Mutants of a minibinder against a Bacteroidota phage protein

The starting design is a helical minibinder of 68 residues, modelled with its first two helices lying against a phage protein from Bacteroidota.

Starting design: MEPLTEEEAEELRQRIYELVEIIDKRYGKGSKEAEDRASYLAYVRDLVKVGDEEAYKKFLEIEKELRQ

Target: MGLQEKRAAKSIEEQYLANYQEEINEIVGKSLPITINWDTFEFDYIKFVPSVCLQRLTDGLREVCKDDMGKEAVQEGVNSIEVYCIPNEGAEAKKELKLEDGVFSLTACWGGHHSGYFIDITIREYLENNL

Here is the predicted structure of the unmutated complex.
Amino acid sequence: MGLQEKRAAKSIEEQYLANYQEEINEIVGKSLPITINWDTFEFDYIKFVPSVCLQRLTDGLREVCKDDMGKEAVQEGVNSIEVYCIPNEGAEAKKELKLEDGVFSLTACWGGHHSGYFIDITIREYLENNL
Amino acid sequence: MEPLTEEEAEELRQRIYELVEIIDKRYGKGSKEAEDRASYLAYVRDLVKVGDEEAYKKFLEIEKELRQ
């Protein structure tokens, strides 16, 4: 990862991630650490992380946690969140949501083709079907 | 147009849930057509939230077509 990518990532972490982390912790009712794997991001997509990744993740989690059963399921089933980026391959991108061993991984081209990443509804439904 | 307030953005998100249900019924839940249409609608929503007037006009066109 080059210098411009490192500077952009640091800026996102300082300006946005702390606030999203605090909001998600409040929604879920526990500390649920989020790691963004910046080494997988090309420079042009780093700027989209707050608006199309973190916001949609937050909105999906808010819906799952609206009732006590959903909130408890996330508390018991999700211990950490990992975000990865993949190249922009349009609508055919091999994006993935995966919950394995308490790690919820979100892999997409965040900010590329509109079908290359996830909407909050899909994130919600994935969690509801796999928790 | 101005960026949406938090309350307006939440109301728009609820409207989107309704439209996605219509998309799923019309095109088949889980189909590629339904997923692409829902994803495009969410893209338009994100632009509306930051005050993009052309995106708002597009959103209204999509909503009108889906509710027919």

On binder helix 1, R13 forms a salt bridge with target E63, E10 sits near that same acid, and Y17 and V20 rest against target I121. In the loop that follows, K29 pairs with target E125. On helix 2, D36, S39, Y40 and Y43 gather around target H114, A42 meets target I119, and R45 and D46 pair with target D120 and R56, respectively.

Every structure and binding outcome here comes from computation, with nothing measured. Each mutant is compared with its parent, the best design up to that point.

1. What does Y40T do in binder helix 2? Prediction: The mutant is computed to bind far more weakly, and Y40 stays. The tyrosine lies against target H114, whereas with threonine the binder cannot be placed reliably. A short, branched side chain probably cannot replace the ring's broad surface, and it also suits a helix less well.

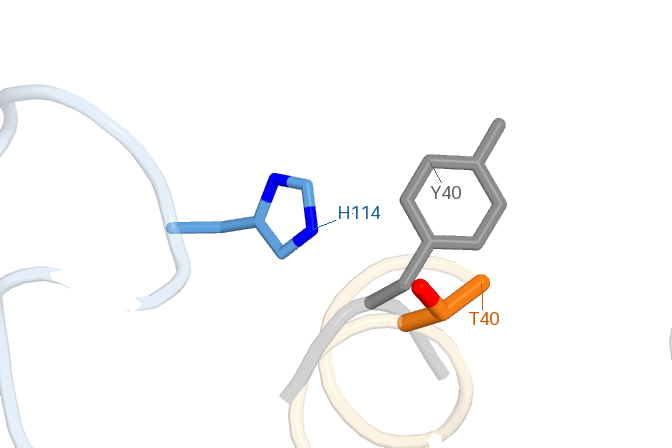
Y40T beside target H114, with the old side chain in gray, the new one in orange and the target residue in blue. Throughout, dashed lines are the polar contacts of just the one model drawn; a bond that most other predictions lack is treated as absent in the text.

2. How does D52N, in the loop after binder helix 2, fare? Prediction: The replacement is computed to be favorable, and this mutant becomes the parent. It removes a negative charge with little change in size. Neither side chain keeps a contact with the target, so the contacts do not explain the gain.

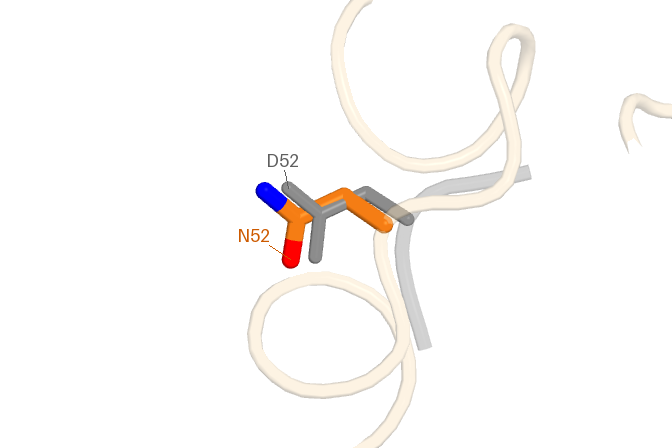
D52N, with no target residue near enough to be drawn.

3. What follows from D36E+V50E in helix 2? Prediction: Tighter binding is expected, and both are kept. Binder D36 hydrogen-bonds to target H114 and S115, while the longer E36 holds only S115. Meanwhile, binder S39 and the backbone of Y40 gain hydrogen bonds to target H114. Position 50 has no lasting contact either way. A better fit around the histidine may be responsible, but neither replacement is tested alone.

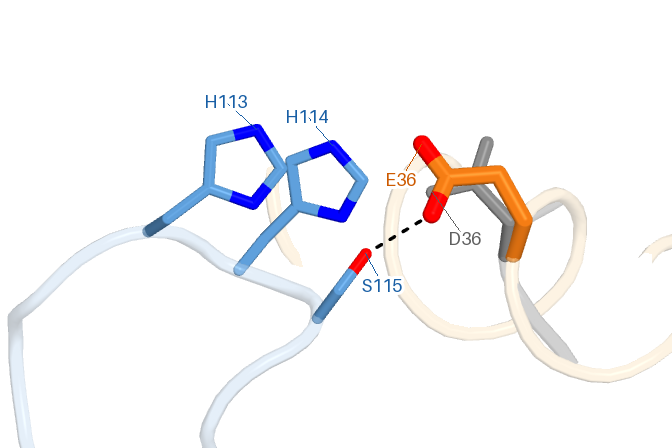
D36E with target H113, H114 and S115.

4. Does K49R in helix 2 change binding? Prediction: It is computed to be about neutral, and the parent stands. Unlike the lysine, the arginine settles against target Q55. Elsewhere, binder R13 loses the salt bridge it makes with target D120 in this parent and approaches the positive target R62, so gains and losses may cancel.

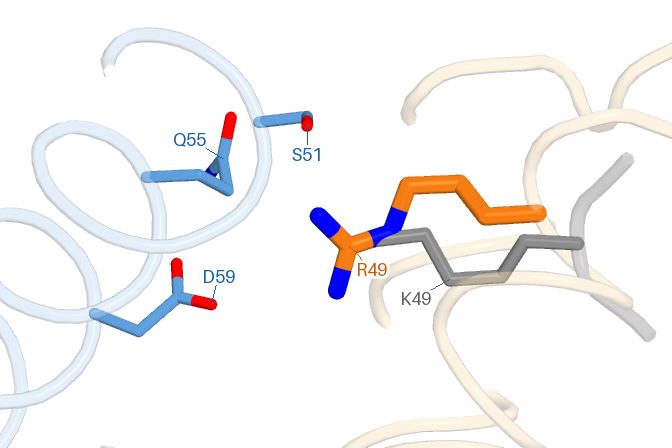
K49R with target S51, Q55 and D59.

5. What about E11A+I16V in helix 1? Prediction: The mutant is predicted to bind more tightly and takes over as parent. Binder position 11 stays off the interface, and valine gives up the faint contact of I16 with target I121. Binder R13 again leaves target D120 and nears R62. These contacts offer no clear reason for the gain, though alanine generally favors a helix.

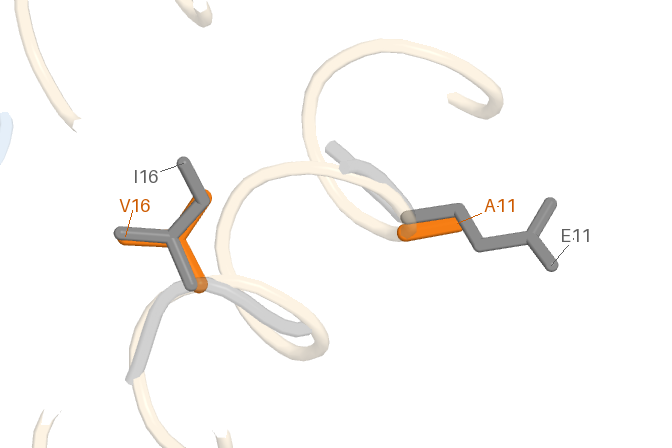
I16V and E11A, with no target residue close enough to show.

6. How does helix 2 respond to E35Q+R45K? Prediction: The pair is computed to be unfavorable and is dropped. Binder R45 forms a salt bridge with target D120, despite the nearby positive charge of target R56. The shorter lysine engages neither, and binder R13 returns to D120. Position 35 has no stable partner before or after, so lost reach at 45 is a plausible but unproven cause.

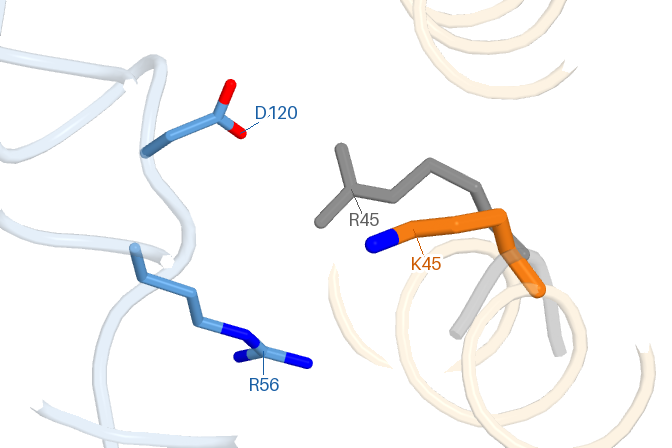
R45K with target R56 and D120.

7. What happens with E35K+A42E in helix 2? Prediction: Much weaker binding is predicted, and neither is kept. In the parent, A42 fits against the hydrophobic target I119 and E35 has no regular contact. The mutant has no dependable bound arrangement. A larger, charged side chain may fit poorly against the isoleucine, although the charge reversal at 35 could contribute.

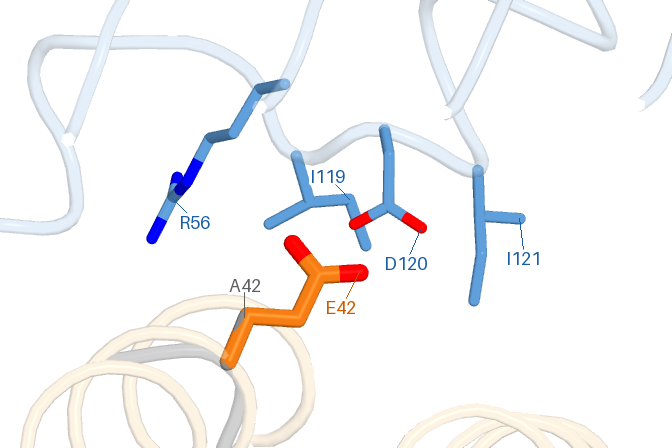
A42E, with the mutant laid onto the parent's pose, beside target R56, I119, D120 and I121.

8. What is the effect of S39F+R45A in helix 2? Prediction: The combination is computed to be strongly unfavorable, leaving the parent in place. The binder sits differently, with F39 against target H113 and H114 but without serine's hydrogen bond to H114. Alanine at 45 also forfeits the salt bridge to target D120. Either lost polar contact, or the ring's bulk, could be to blame.

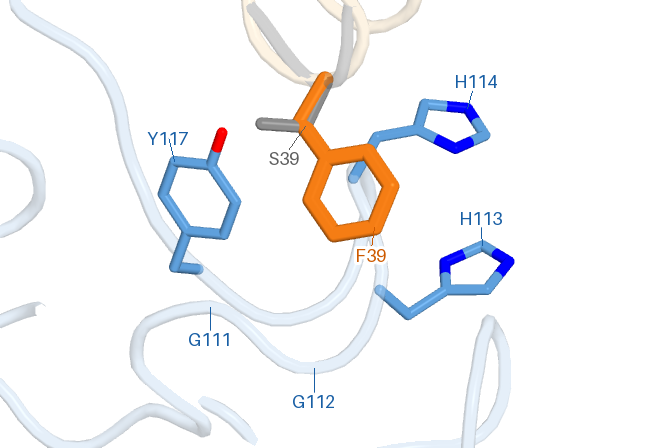
S39F, with the parent laid onto the new pose, near target G111, G112, H113, H114 and Y117.

9. Where does K29T+S39L lead? Prediction: The mutant is expected to bind far more weakly and is set aside. The binder's loop loses its salt bridge to target E125. In a changed binding arrangement, L39 touches target G111 and H114, but its side chain cannot hydrogen-bond. Both bulky replacements of S39 point to a preference for a small polar residue, though each comes with a second change.

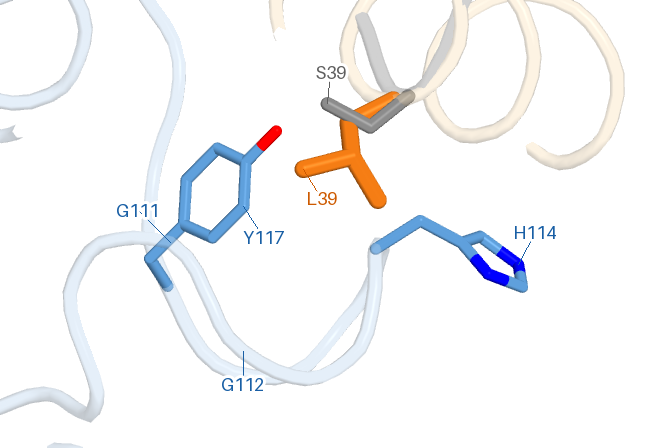
S39L, with the parent laid onto the new pose, near target G111, G112, H114 and Y117.

10. How does Y17F+A42L, spanning helices 1 and 2, compare? Prediction: It is computed to be highly unfavorable and is not carried forward. The binder docks differently: F17 lacks the tyrosine's contacts with target E63 and I121, and L42 meets target H114 where alanine met I119. Leucine may be too large for the original site, but the missing hydroxyl at 17 could also matter.

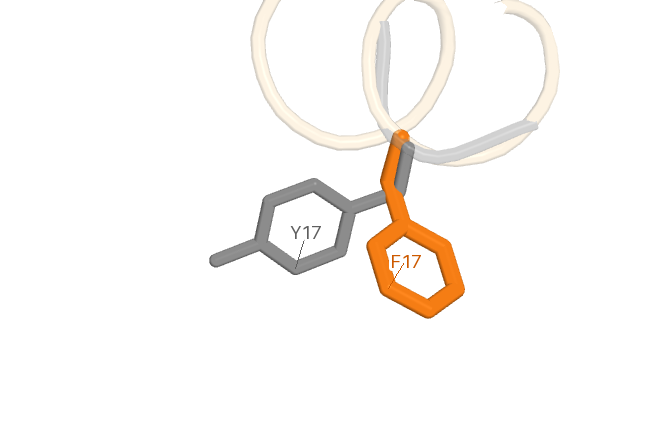
Y17F, with the parent laid onto the new pose and no target residue near enough to draw.

11. What does D46L do in helix 2? Prediction: Binding is modelled as far weaker, so D46 remains. The aspartate pairs with target R56, and with leucine no trustworthy placement of the binder emerges. This single replacement suggests that the site needs a negative charge, perhaps all the more because binder R45 lies close to the same target arginine.

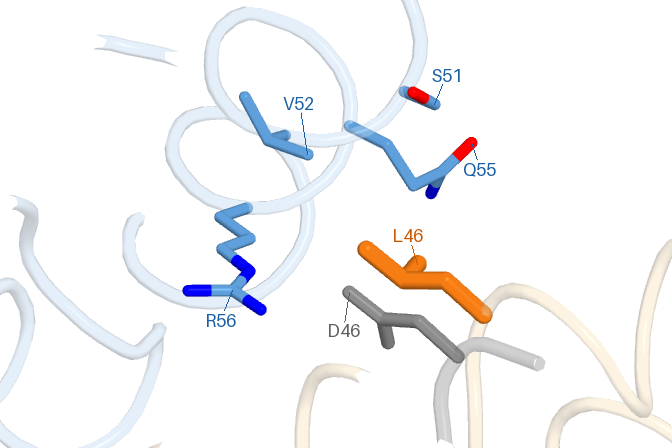
D46L with target S51, V52, Q55 and R56.

12. What comes of E10A in helix 1? Prediction: The mutant is predicted to bind more tightly and becomes the parent. Binder E10 lies close to target E63, putting negative charges side by side. Alanine makes no contact of its own, so the benefit probably comes from relieving that repulsion.

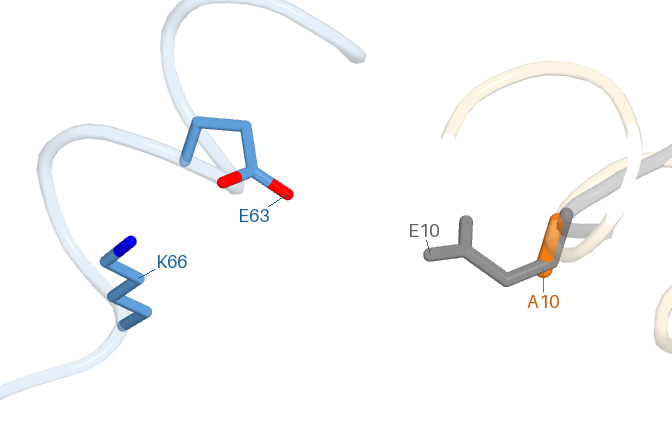
E10A with target E63 and K66.

13. How does E36Y+R45Y in helix 2 turn out? Prediction: The pair is computed to be very unfavorable and is discarded. The binder shifts, and Y36 leans on target S51 where glutamate had hydrogen-bonded to S115. Y45 finds no stable partner to replace target D120. The rings seem to be poor substitutes for these polar contacts, though their effects cannot be separated.

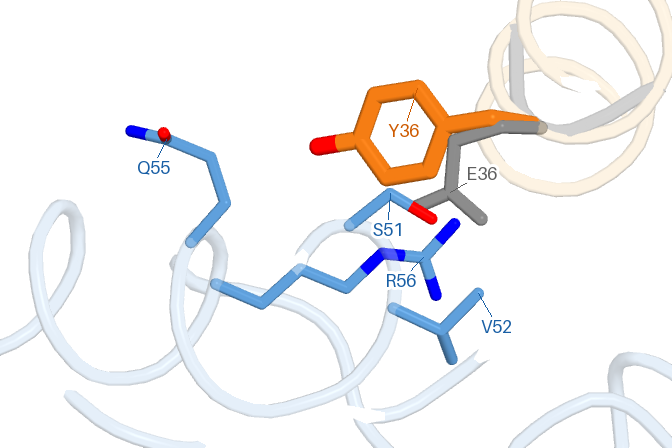
E36Y, with the parent laid onto the new pose, near target S51, V52, Q55 and R56.

14. And what of Y17R+R45Y? Prediction: This mutant is predicted to bind much more weakly, and the parent is retained. The binder takes up another position, in which neither new side chain holds on to the target. Losing the contacts of Y17 with target E63 and I121 along with the bridge from R45 to target D120 probably loosens both helices.

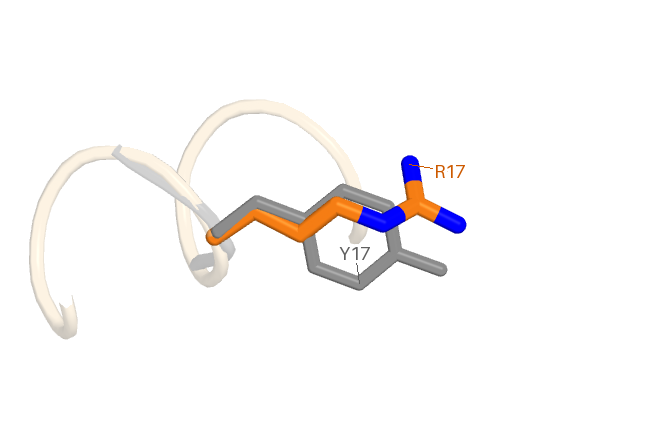
Y17R, with the parent laid onto the new pose and no target residue within drawing range.

15. What does E6K+K49R bring? Prediction: The combination is computed to be favorable, and both are carried forward. Binder K49 only grazes target Q55, whereas R49 hydrogen-bonds to the backbone of target S51. Position 6, on helix 1, reverses its charge without engaging the target. The new bond, absent from mutant 4, may explain the different outcome, although E6K and the intervening replacements could play a part.

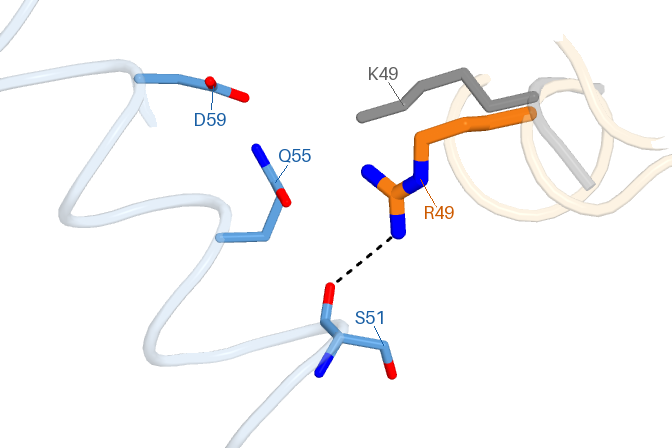
K49R with target S51, Q55 and D59.

16. What if R49K restores the lysine while K6 remains? Prediction: The mutant is expected to bind more weakly, so R49 stays. The hydrogen bond to the backbone of target S51 disappears, and lysine only brushes target Q55 and D59. This isolates a benefit of arginine in this parent, probably because its longer side chain reaches the backbone.

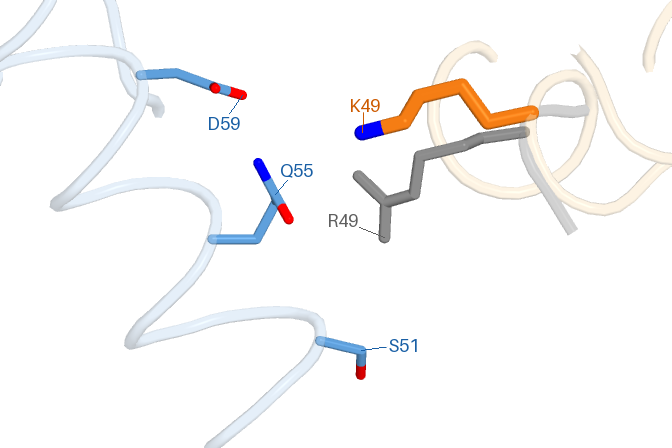
R49K with target S51, Q55 and D59.

17. How does K58E in binder helix 3 fare? Prediction: Computed binding is essentially unchanged, and the parent is kept. Neither lysine nor glutamate maintains a contact with the target, which likely explains why the charge reversal is tolerated.

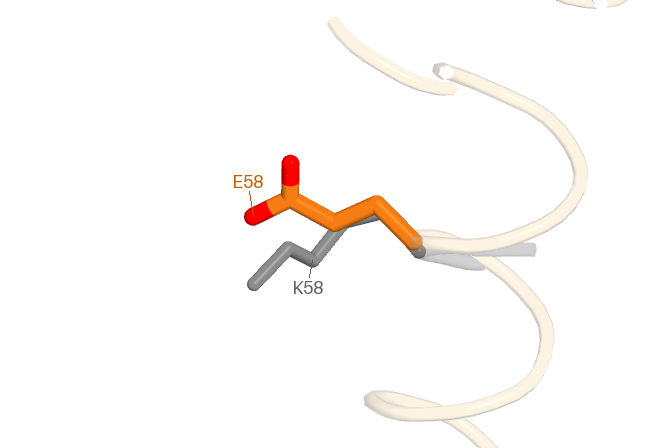
K58E, with no target residue close enough to appear.

The best design overall is mutant 15, which carries E6K+E10A+E11A+I16V+D36E+K49R+V50E+D52N. It is predicted to bind far more tightly than the starting design, and its interface is modelled with confidence.

Final design: MEPLTKEEAAALRQRVYELVEIIDKRYGKGSKEAEERASYLAYVRDLVREGNEEAYKKFLEIEKELRQ

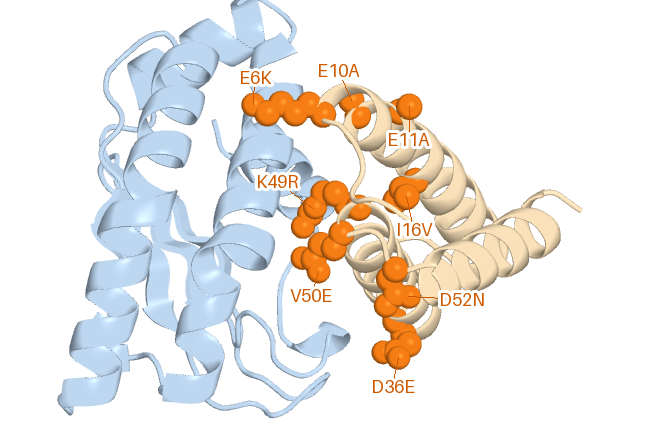
The whole final complex, with the target in pale blue, the binder in pale orange and side chains that differ from the start as orange spheres.

What does this target want from a binder? The predictions favor a helix that cradles target H114 with aromatic side chains at binder positions 40 and 43 and a small hydrogen-bonding one at 39, while glutamate at 36 reaches target S115. Alongside, a small A42 covers target I119, and Y17 and V20 cover target I121.

Around these contacts, the predictions favor complementary charges: binder D46 with target R56, R45 with target D120, K29 with target E125 and R13 with target D59. Arginine is preferred at binder position 49 when it can reach the backbone of target S51, and alanine is preferred to an acid at 10, near target E63. Single replacements support the choices at 10, 40, 46 and 49. The others rest on paired replacements or, for R13, V20 and Y43, on modelled contacts alone.

The changes to avoid are trading the ring at 40 for threonine or the acid at 46 for leucine and, less certainly, enlarging 39 or 42 or replacing Y17 or R45. Every mutant that puts a leucine or an aromatic ring in place of a side-chain hydrogen bond or salt bridge is predicted to bind far more weakly.